Q: The target is a BACON domain-containing protein from Phocaeicola: MDVSSSASWSGSASGFSRSGTTVTVAANGSTSSRNCTYTASYGGKSGHVTIHQDGKPADVITYGYIFTLGAVSGDDVVSTGGTVTYSVTSQKITYTNGSETSRSNIGWSASANVSWISAGTNSATVSENPTTSDRSGTITLTQNESGRKLSITVYQDRKVSVDIN

The starting binder is a nanobody: QVQLVESGGGLVQAGGSLRLSCAASGFTISGLTAAWYRQAPGKEREWVAAIIAKTDKLRYADSVKGRFTISRDNAKNTVYLQMNSLKPEDTAVYYCNVQYRDSRGSYQAYWGQGTQVTVSA

This is the structural model for those sequences.
Amino acid sequence: MDVSSSASWSGSASGFSRSGTTVTVAANGSTSSRNCTYTASYGGKSGHVTIHQDGKPADVITYGYIFTLGAVSGDDVVSTGGTVTYSVTSQKITYTNGSETSRSNIGWSASANVSWISAGTNSATVSENPTTSDRSGTITLTQNESGRKLSITVYQDRKVSVDIN
Amino acid sequence: QVQLVESGGGLVQAGGSLRLSCAASGFTISGLTAAWYRQAPGKEREWVAAIIAKTDKLRYADSVKGRFTISRDNAKNTVYLQMNSLKPEDTAVYYCNVQYRDSRGSYQAYWGQGTQVTVSA
């Protein structure tokens, strides 16, 4: 004899709803598991059933990086010196379960491999070339968190500044 | 896809000559600054020669001036380095470099994979 449909049922919990002998379980929006115990009483006897629902999987957070140069000007420098200007995009992208959910600007630094270039955030100062030799230097931009690098090559004319040809 | 491919390296005795080529594909080198760099074992990469955007002015590091000649053949989309009177200290991997600006004006420096030059005494 199946007494479950004729029994007096008790029990409740969030996310669980009972109609007769059918229990409907809502999606669990929490990462914690949950359960609901229903107690049936019939003819002085009682029993129970516990329905267990797993929590939802935890979000998977991953990151991506953008580190790019925009416009660069002034990188071919006359012997008397000049200014190299550059624009930088430096961002960290947050992915939640593989989808982008945010991005933010993040820090970077600039350096040069030669003493005659002083590199800053949006520009570099190139000193006069006192020598009779053409020269080249490199500005390196480093995204601090990722270690990614960008390079700008600077060429500078020698001191002999006679305009010929 | 943008690509630079160097060729023409090899083994040569001191006093000899080699001609390096750097073929560009995926963009046009005409009017761009192109250069050669080299890196010897255990040393930092150093600049060798450049041909400057717009003016085609030729510039050389002192260590190669008078011995090396940079040139560009726009019809072949290729940059050359003619190396004469080679010395053992010219032994290095030679790299081609092009300063390129895309349609938005964004700066990109492209490098080839390099070609080995070995100069024996």

Where do they meet?

A: On target strands and loops that carry several aspartates. Binder Thr33, Trp47, Ala50 and Ile52 surround target Tyr155, while binder Lys57 and Arg59 form salt bridges with target Asp157. In the binder's CDR3 loop, Arg101 pairs with target Asp75, and Tyr107 lies against target Leu69, Val72 and Ile152. Numbering runs sequentially along each chain, without an antibody scheme. All structures and binding changes here are computed predictions, not measurements.

Q: The first mutant has Thr33Ile and Gly105Tyr. Thr33 rests against target Tyr155, and Gly105 grazes target Gly70, Ala71 and Val72. Will the target be bound less tightly?

A: Yes, far less tightly, by prediction. No reliable complex emerges, so there are no new contacts to read. Both substitutions add bulk, and either might crowd the interface.

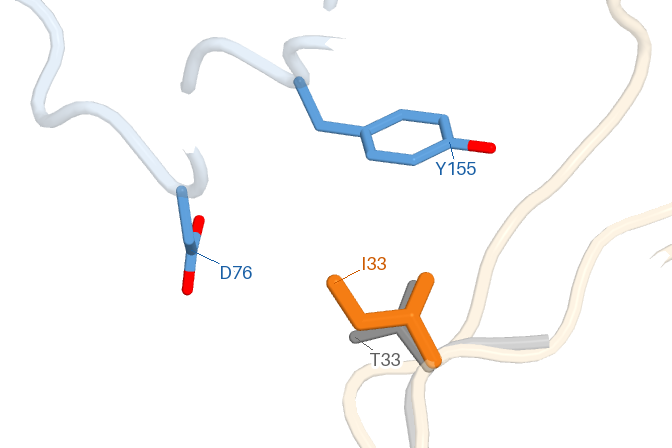
Thr33Ile is shown near target Asp76 and Tyr155, with the old side chain gray, the new one orange and target residues blue. Here and below, any dashes link polar atoms that lie close in one sampled model; the description keeps to bonds found in a majority of the models.

Q: Binder Asn97 brushes target Tyr155, and Gln99 hydrogen-bonds to the backbone of target Thr153. What is the expected outcome of Asn97Ala with Gln99Arg?

A: Probably diminished binding. Ala97 makes no lasting contact, while Arg99 keeps the backbone bond, leans on Tyr155 and forms salt bridges with target Asp75 and Asp76. These added contacts don't explain the decline.

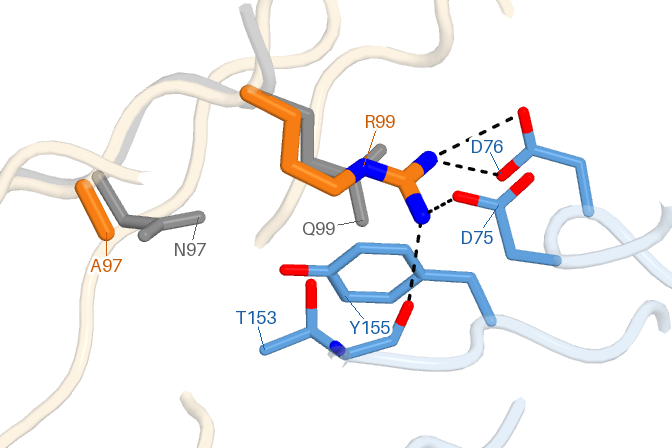
Gln99Arg and Asn97Ala are shown with target Asp75, Asp76, Thr153 and Tyr155.

Q: How would binding shift with Gln99Gly and Ser106Gly? Gln99 has that bond to target Thr153, and Ser106 sits against target Gly70.

A: It would likely weaken greatly. The binder finds no convincing placement, perhaps because two more glycines remove contacts and leave CDR3 too flexible.

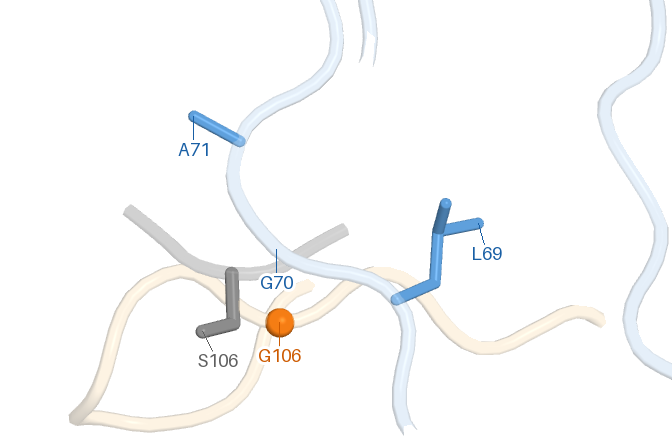
Ser106Gly is shown with target Leu69, Gly70 and Ala71.

Q: Next are Ala53Gly and Tyr107Glu. Ala53 has no lasting contact, while Tyr107 covers target Leu69, Val72 and Ile152 and bonds to the backbones of Gly70 and Thr153. Would dropping this mutant mean missing a better binder?

A: No, predicted binding falls sharply, and the complex becomes uncertain. A charged glutamate probably suits that hydrophobic patch poorly, though Ala53Gly may contribute.

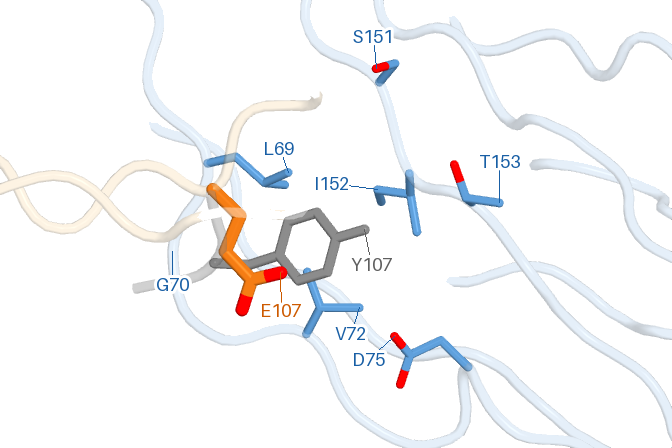
Tyr107Glu is shown with target Leu69, Val72, Ile152 and Thr153.

Q: Binder Arg59 lies against target Asp134 and pairs with Asp157, and Asn97 grazes target Tyr155. Will the target be bound less tightly after Arg59Phe and Asn97Ile?

A: Yes, much less tightly in the prediction, with no dependable binding position. Phenylalanine cannot form a salt bridge, a plausible cost beside two aspartates, but its effect isn't separable from that of Ile97.

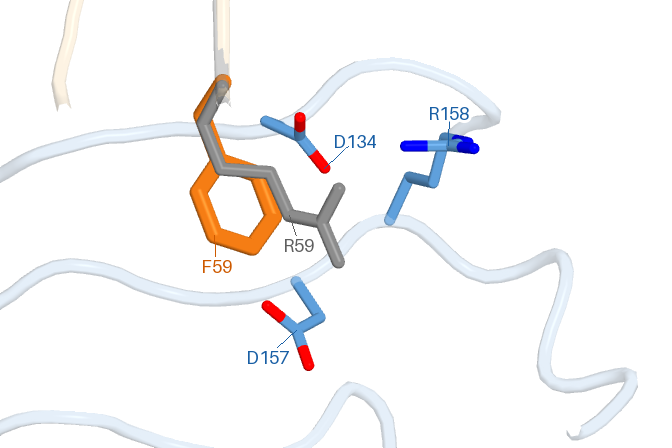
Arg59Phe is overlaid on the earlier pose, near target Asp134, Asp157 and Arg158.

Q: What is expected of Ala35Val with Tyr107Asn? Ala35 just reaches target Tyr155, and Tyr107 covers the target's hydrophobic patch.

A: Probably greatly diminished binding. The complex is unresolved. Asparagine may be too small and polar to replace the ring, and valine may crowd its neighbors.

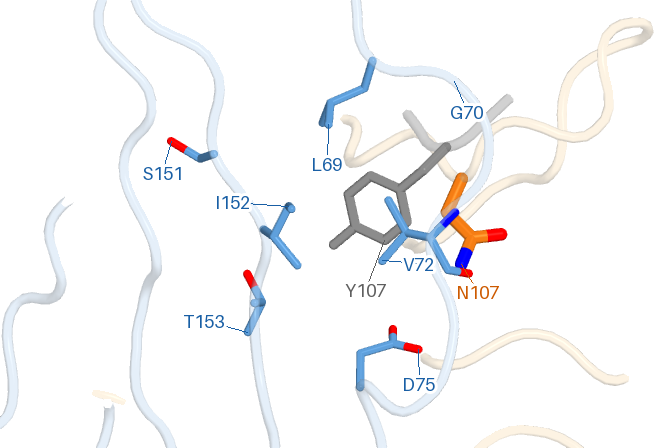
Tyr107Asn is overlaid on the earlier pose, near target Leu69, Val72 and Ile152.

Q: Binder Ile52 presses against target Asp76 and Tyr155, and Gly105 skims target Gly70 to Val72. How would binding shift with Ile52Ser and Gly105Pro?

A: It would probably strengthen, so this mutant replaces the start as the running best. Ser52 only grazes Asp76, and Pro105 brushes target Leu69. Binder Lys57 and Arg101 settle against target Asp157 and Asp75 respectively, though Arg101 loses its bond to the Val72 backbone. A small polar residue may suit the neighborhood of Asp76, or proline may steady the loop.

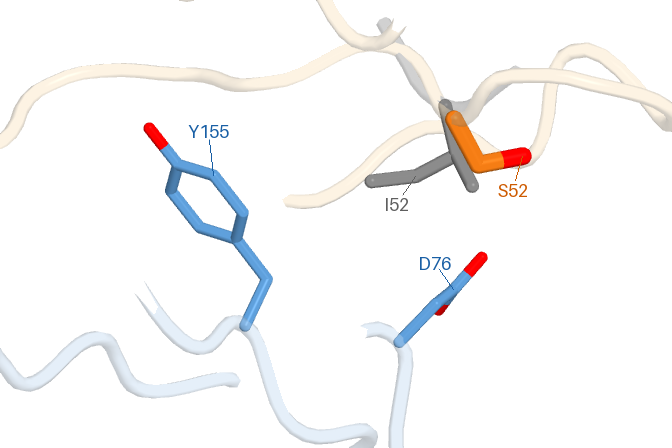
Ile52Ser is shown with target Asp76 and Tyr155.

Q: Binder Ser106 now skims target Leu69 and Gly70, while Tyr107 bonds to both their backbones and still covers the patch. If I skip Ser106Thr with Tyr107Asp, do I miss a better binder?

A: No, modelled binding declines. The binder shifts, Thr106 has no lasting contact, and Asp107 merely grazes target Lys149 and Leu150. Losing the aromatic ring probably unseats the loop.

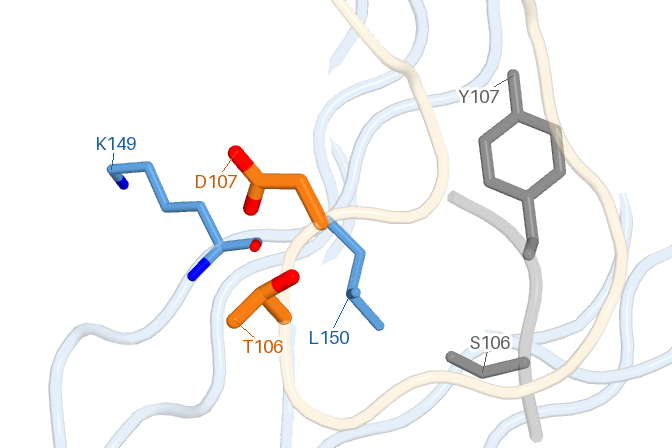
Tyr107Asp and Ser106Thr are shown near target Lys149 and Leu150, with the old binder overlaid on the new pose.

Q: Will the target be bound less tightly after Gln99Arg and Tyr100Val? Gln99 bonds to the backbone of target Thr153, and Tyr100 has no consistent contact.

A: Yes, less tightly, as modelled. Arg99 keeps that bond, meets target Tyr155 and pairs with target Asp75, but binder Arg101 loses its hold on Asp75. Val100 makes no lasting contact. The arginines may compete here. Both mutants with Arg99 fare worse, although neither isolates it.

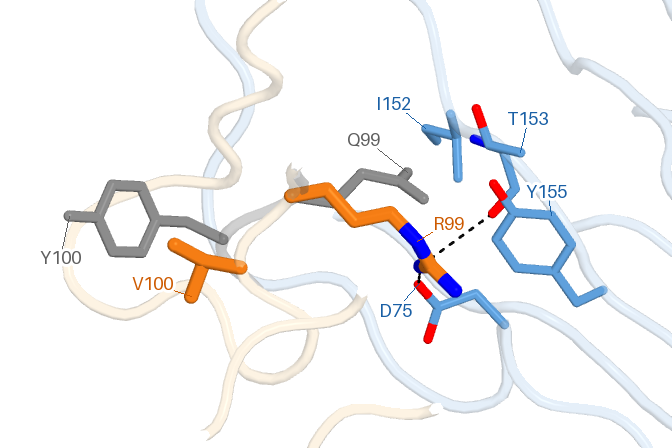
Gln99Arg and Tyr100Val are shown with target Asp75, Ile152, Thr153 and Tyr155.

Q: Binder Leu58 lightly touches target Asp134, as Ser106 does target Leu69 and Gly70. What is the expected outcome of Leu58Met with Ser106Arg?

A: Probably diminished binding. Met58 loses the light contact, Arg106 rests on target Thr68, and binder Arg101 sits less snugly against target Asp75. The long new arginine may disturb CDR3, but the contacts give no clear cause.

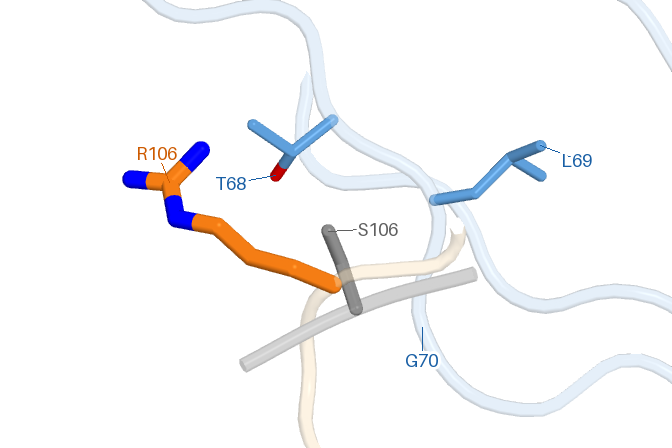
Ser106Arg is shown with target Thr68, Leu69 and Gly70.

Q: How would binding shift with Asn97His and Pro105Gly? Asn97 grazes target Tyr155, and Pro105 grazes target Leu69.

A: It would probably strengthen, and both substitutions join the running best. His97 brushes target Thr153 and Tyr155, and Gly105 skims target Gly70 and Ala71. Binder Gln99 gains a hydrogen bond to target Asp75, while Arg101 loses its packing there. Histidine may fill the space better. With glycine restored, the proline appears dispensable.

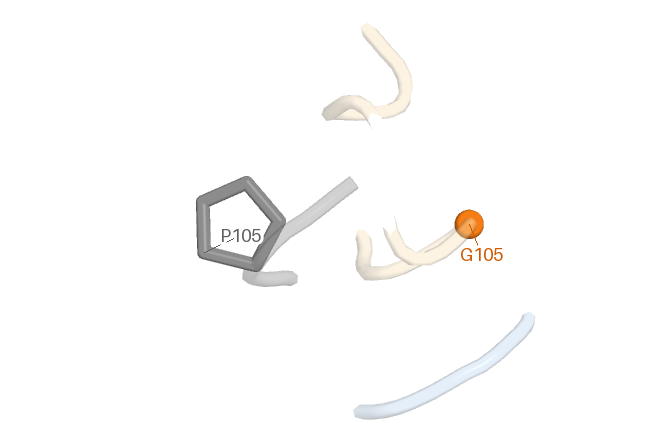
Pro105Gly is shown with the old binder overlaid on the new pose and no target residue close enough to draw.

Q: Suppose I drop Ala35Phe with Tyr107Asn. Ala35 sits at the edge of target Tyr155, and Tyr107 covers target Leu69, Val72 and Ile152. Would I miss a better binder?

A: No, predicted binding is far weaker, with no trustworthy complex. Losing the ring is again a likely cause, but both Asn107 mutants also enlarge binder position 35, so crowding remains possible.

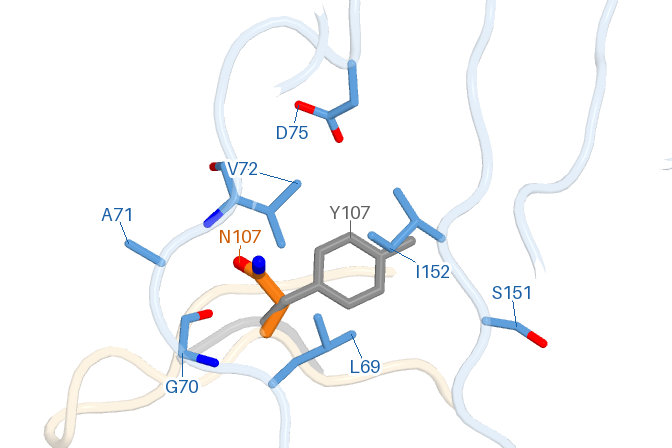
Tyr107Asn is overlaid on the earlier pose, near target Leu69, Gly70, Val72 and Ile152.

Q: Neither binder Ala34 nor Ala109 keeps in contact with the target. Will it be bound less tightly after Ala34Ser and Ala109Asn?

A: No, more tightly, by prediction, making this the running best. Ser34 still has no lasting contact, but Asn109 hydrogen-bonds to the backbone of target Ser151. Target Thr153 also gains packing from binder His97 and another hydrogen bond from binder Tyr107. The new amide plausibly fastens CDR3 to that strand, though Ser34 could help indirectly.

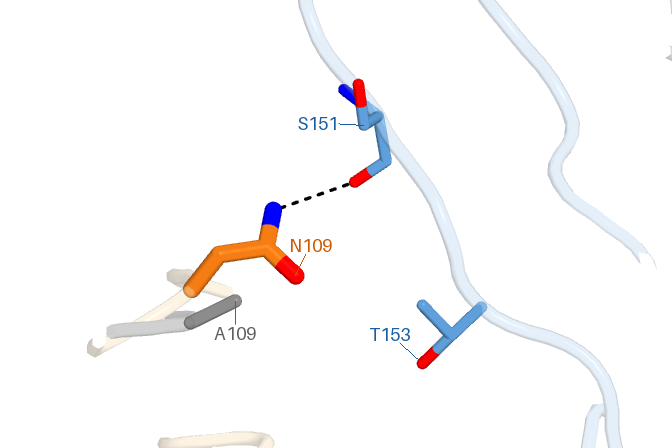
Ala109Asn is shown with target Ser151 and Thr153.

Q: Binder Arg59 now bridges target Asp76 and Asp157 and lies against Asp134 and Tyr155, while Gly105 skims target Gly70 and Ala71. What is expected of Arg59His with Gly105Ser?

A: Probably a large loss of binding. No credible arrangement appears. Histidine is shorter and mostly uncharged, so it likely cannot bridge both aspartates, and Ser105 may add its own cost.

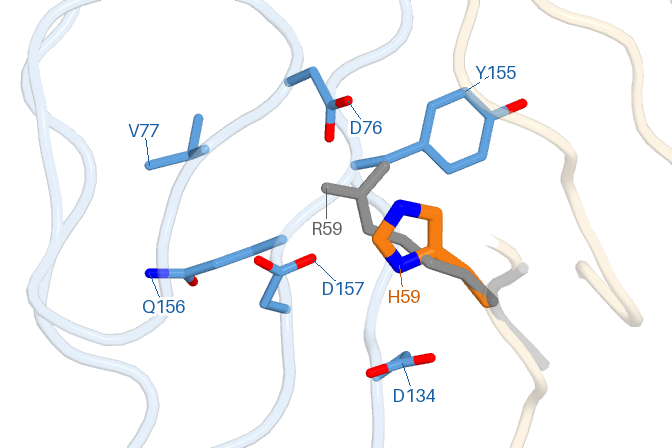
Arg59His is shown with target Asp76, Asp134, Tyr155 and Asp157.

Q: How would binding shift with Ala50Pro and Arg59Tyr? Ala50 rests on target Tyr155, and Arg59 holds those same salt bridges.

A: It would likely weaken severely, leaving the binder's placement in doubt. Tyrosine lacks the positive charge, and proline may distort the binder strand facing Tyr155.

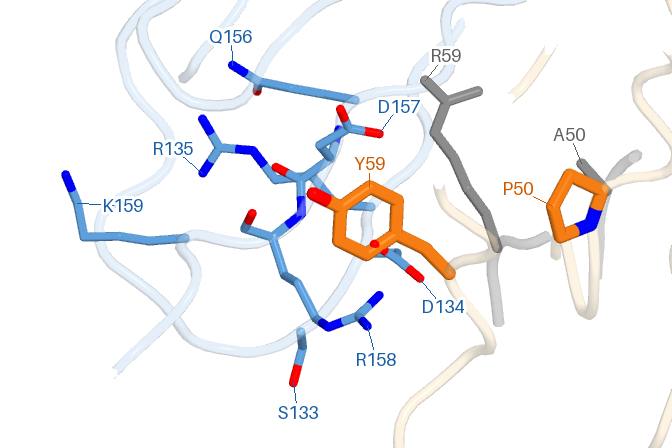
Arg59Tyr and Ala50Pro are overlaid on the earlier pose, near target Asp134, Gln156 and Asp157.

Q: Binder Arg101 pairs with target Asp75 and bonds to the Val72 backbone, and Asn109 bonds to target Ser151. Would leaving out Arg101Ser with Asn109Asp mean missing a better binder?

A: No, computed binding drops steeply. Ser101 keeps the Val72 bond and packs there, but the salt bridge goes, Asp109 loses Ser151, and the recently gained contacts with target Thr153 disappear. New bonds from binder Ser52 to target Asp76 and binder Gly105 to target Ala71 don't compensate. A more negative loop probably suits this acidic site poorly.

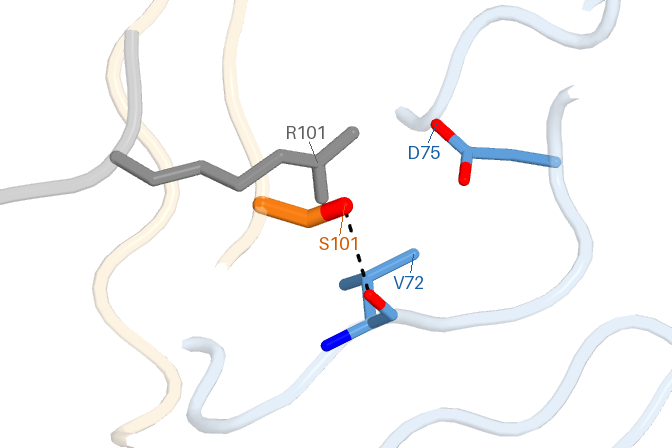
Arg101Ser is shown near target Val72 and Asp75, with the old binder overlaid on the new pose.

Q: Will the target be bound less tightly after Leu58Ile and Asn109Ser? Leu58 grazes target Asp134, and Asn109 holds the backbone of target Ser151.

A: Yes, the prediction is far weaker binding. Ile58 still grazes Asp134, but Ser109 loses the backbone bond. Binder Arg101 loses its salt bridge and Tyr107 one bond to target Thr153, although binder Ser52 and Arg59 gain contacts with target Asp76 and Gln156. Serine may be too short to hold CDR3 in place, though Ile58 could contribute.

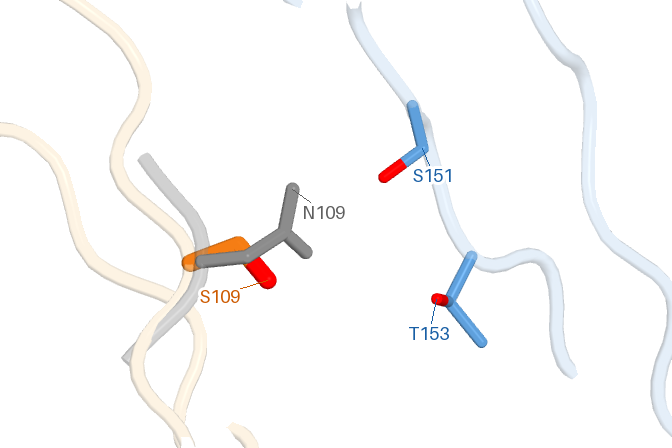
Asn109Ser is shown with target Ser151 and Thr153.

Q: What is the expected outcome of Thr33Leu with Tyr107Trp? Thr33 rests on target Tyr155, and Tyr107 covers the patch and bonds to target Gly70 and Thr153.

A: Probably much diminished binding, with no well-defined complex. Tryptophan is aromatic but may be too large, and it lacks tyrosine's hydroxyl. Leucine could also crowd Tyr155.

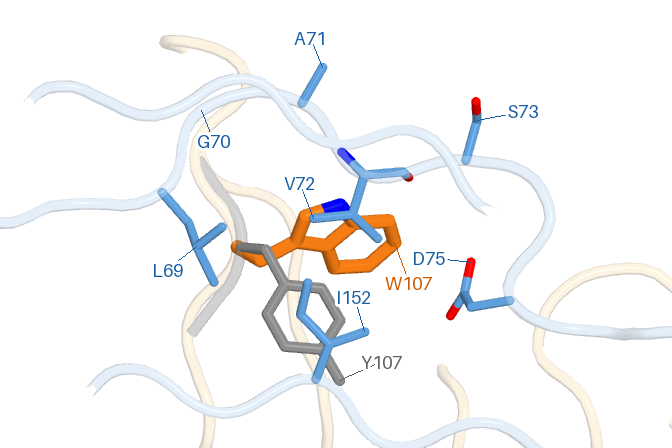
Tyr107Trp is overlaid on the earlier pose, near target Leu69, Gly70, Val72 and Ile152.

Q: Which design comes out best overall?

A: The one carrying Ala34Ser, Ile52Ser, Asn97His and Ala109Asn. It is predicted to bind far better than the start, with a confidently modelled interface. Its sequence is: QVQLVESGGGLVQAGGSLRLSCAASGFTISGLTSAWYRQAPGKEREWVAAISAKTDKLRYADSVKGRFTISRDNAKNTVYLQMNSLKPEDTAVYYCHVQYRDSRGSYQNYWGQGTQVTVSA

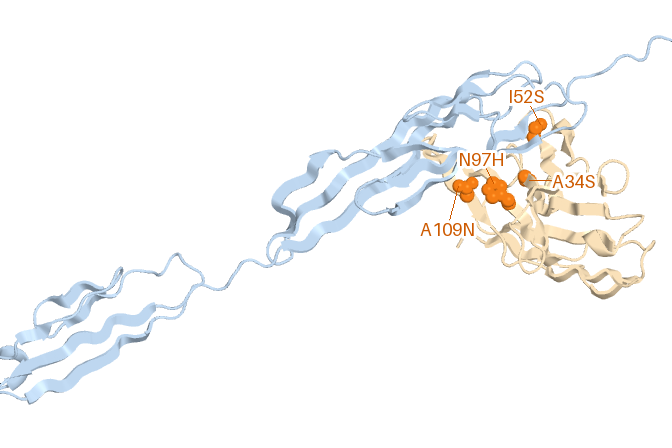
The whole final complex is shown with the target pale blue, the binder pale orange and side chains that differ from the start as orange spheres.

Q: What does this target want from a binder?

A: Substitutions come in pairs here, so preferences at single positions are inferences. Around target Tyr155, the predictions favor small binder residues at Thr33, Ala35 and Ala50, alongside packing from Trp47 and a hydrogen bond from Tyr37. They also favor a small polar serine at binder position 52.

The target's aspartates call for well-placed positive charges: binder Lys57 at Asp157, Arg59 between Asp76 and Asp157, and Arg101 at Asp75. Along the target's strands, the predictions favor binder Tyr107 over the hydrophobic patch, His97 and Gln99 against target Thr153, and Asn109 reaching the backbone of target Ser151.

They disfavor mutants that replace binder Arg59, Arg101 or Tyr107, enlarge positions 33 or 35, or put serine or aspartate at 109. Those with an extra arginine at 99 or 106 also fare worse, so even on this acidic site, the placement of positive charge appears to matter more than its amount.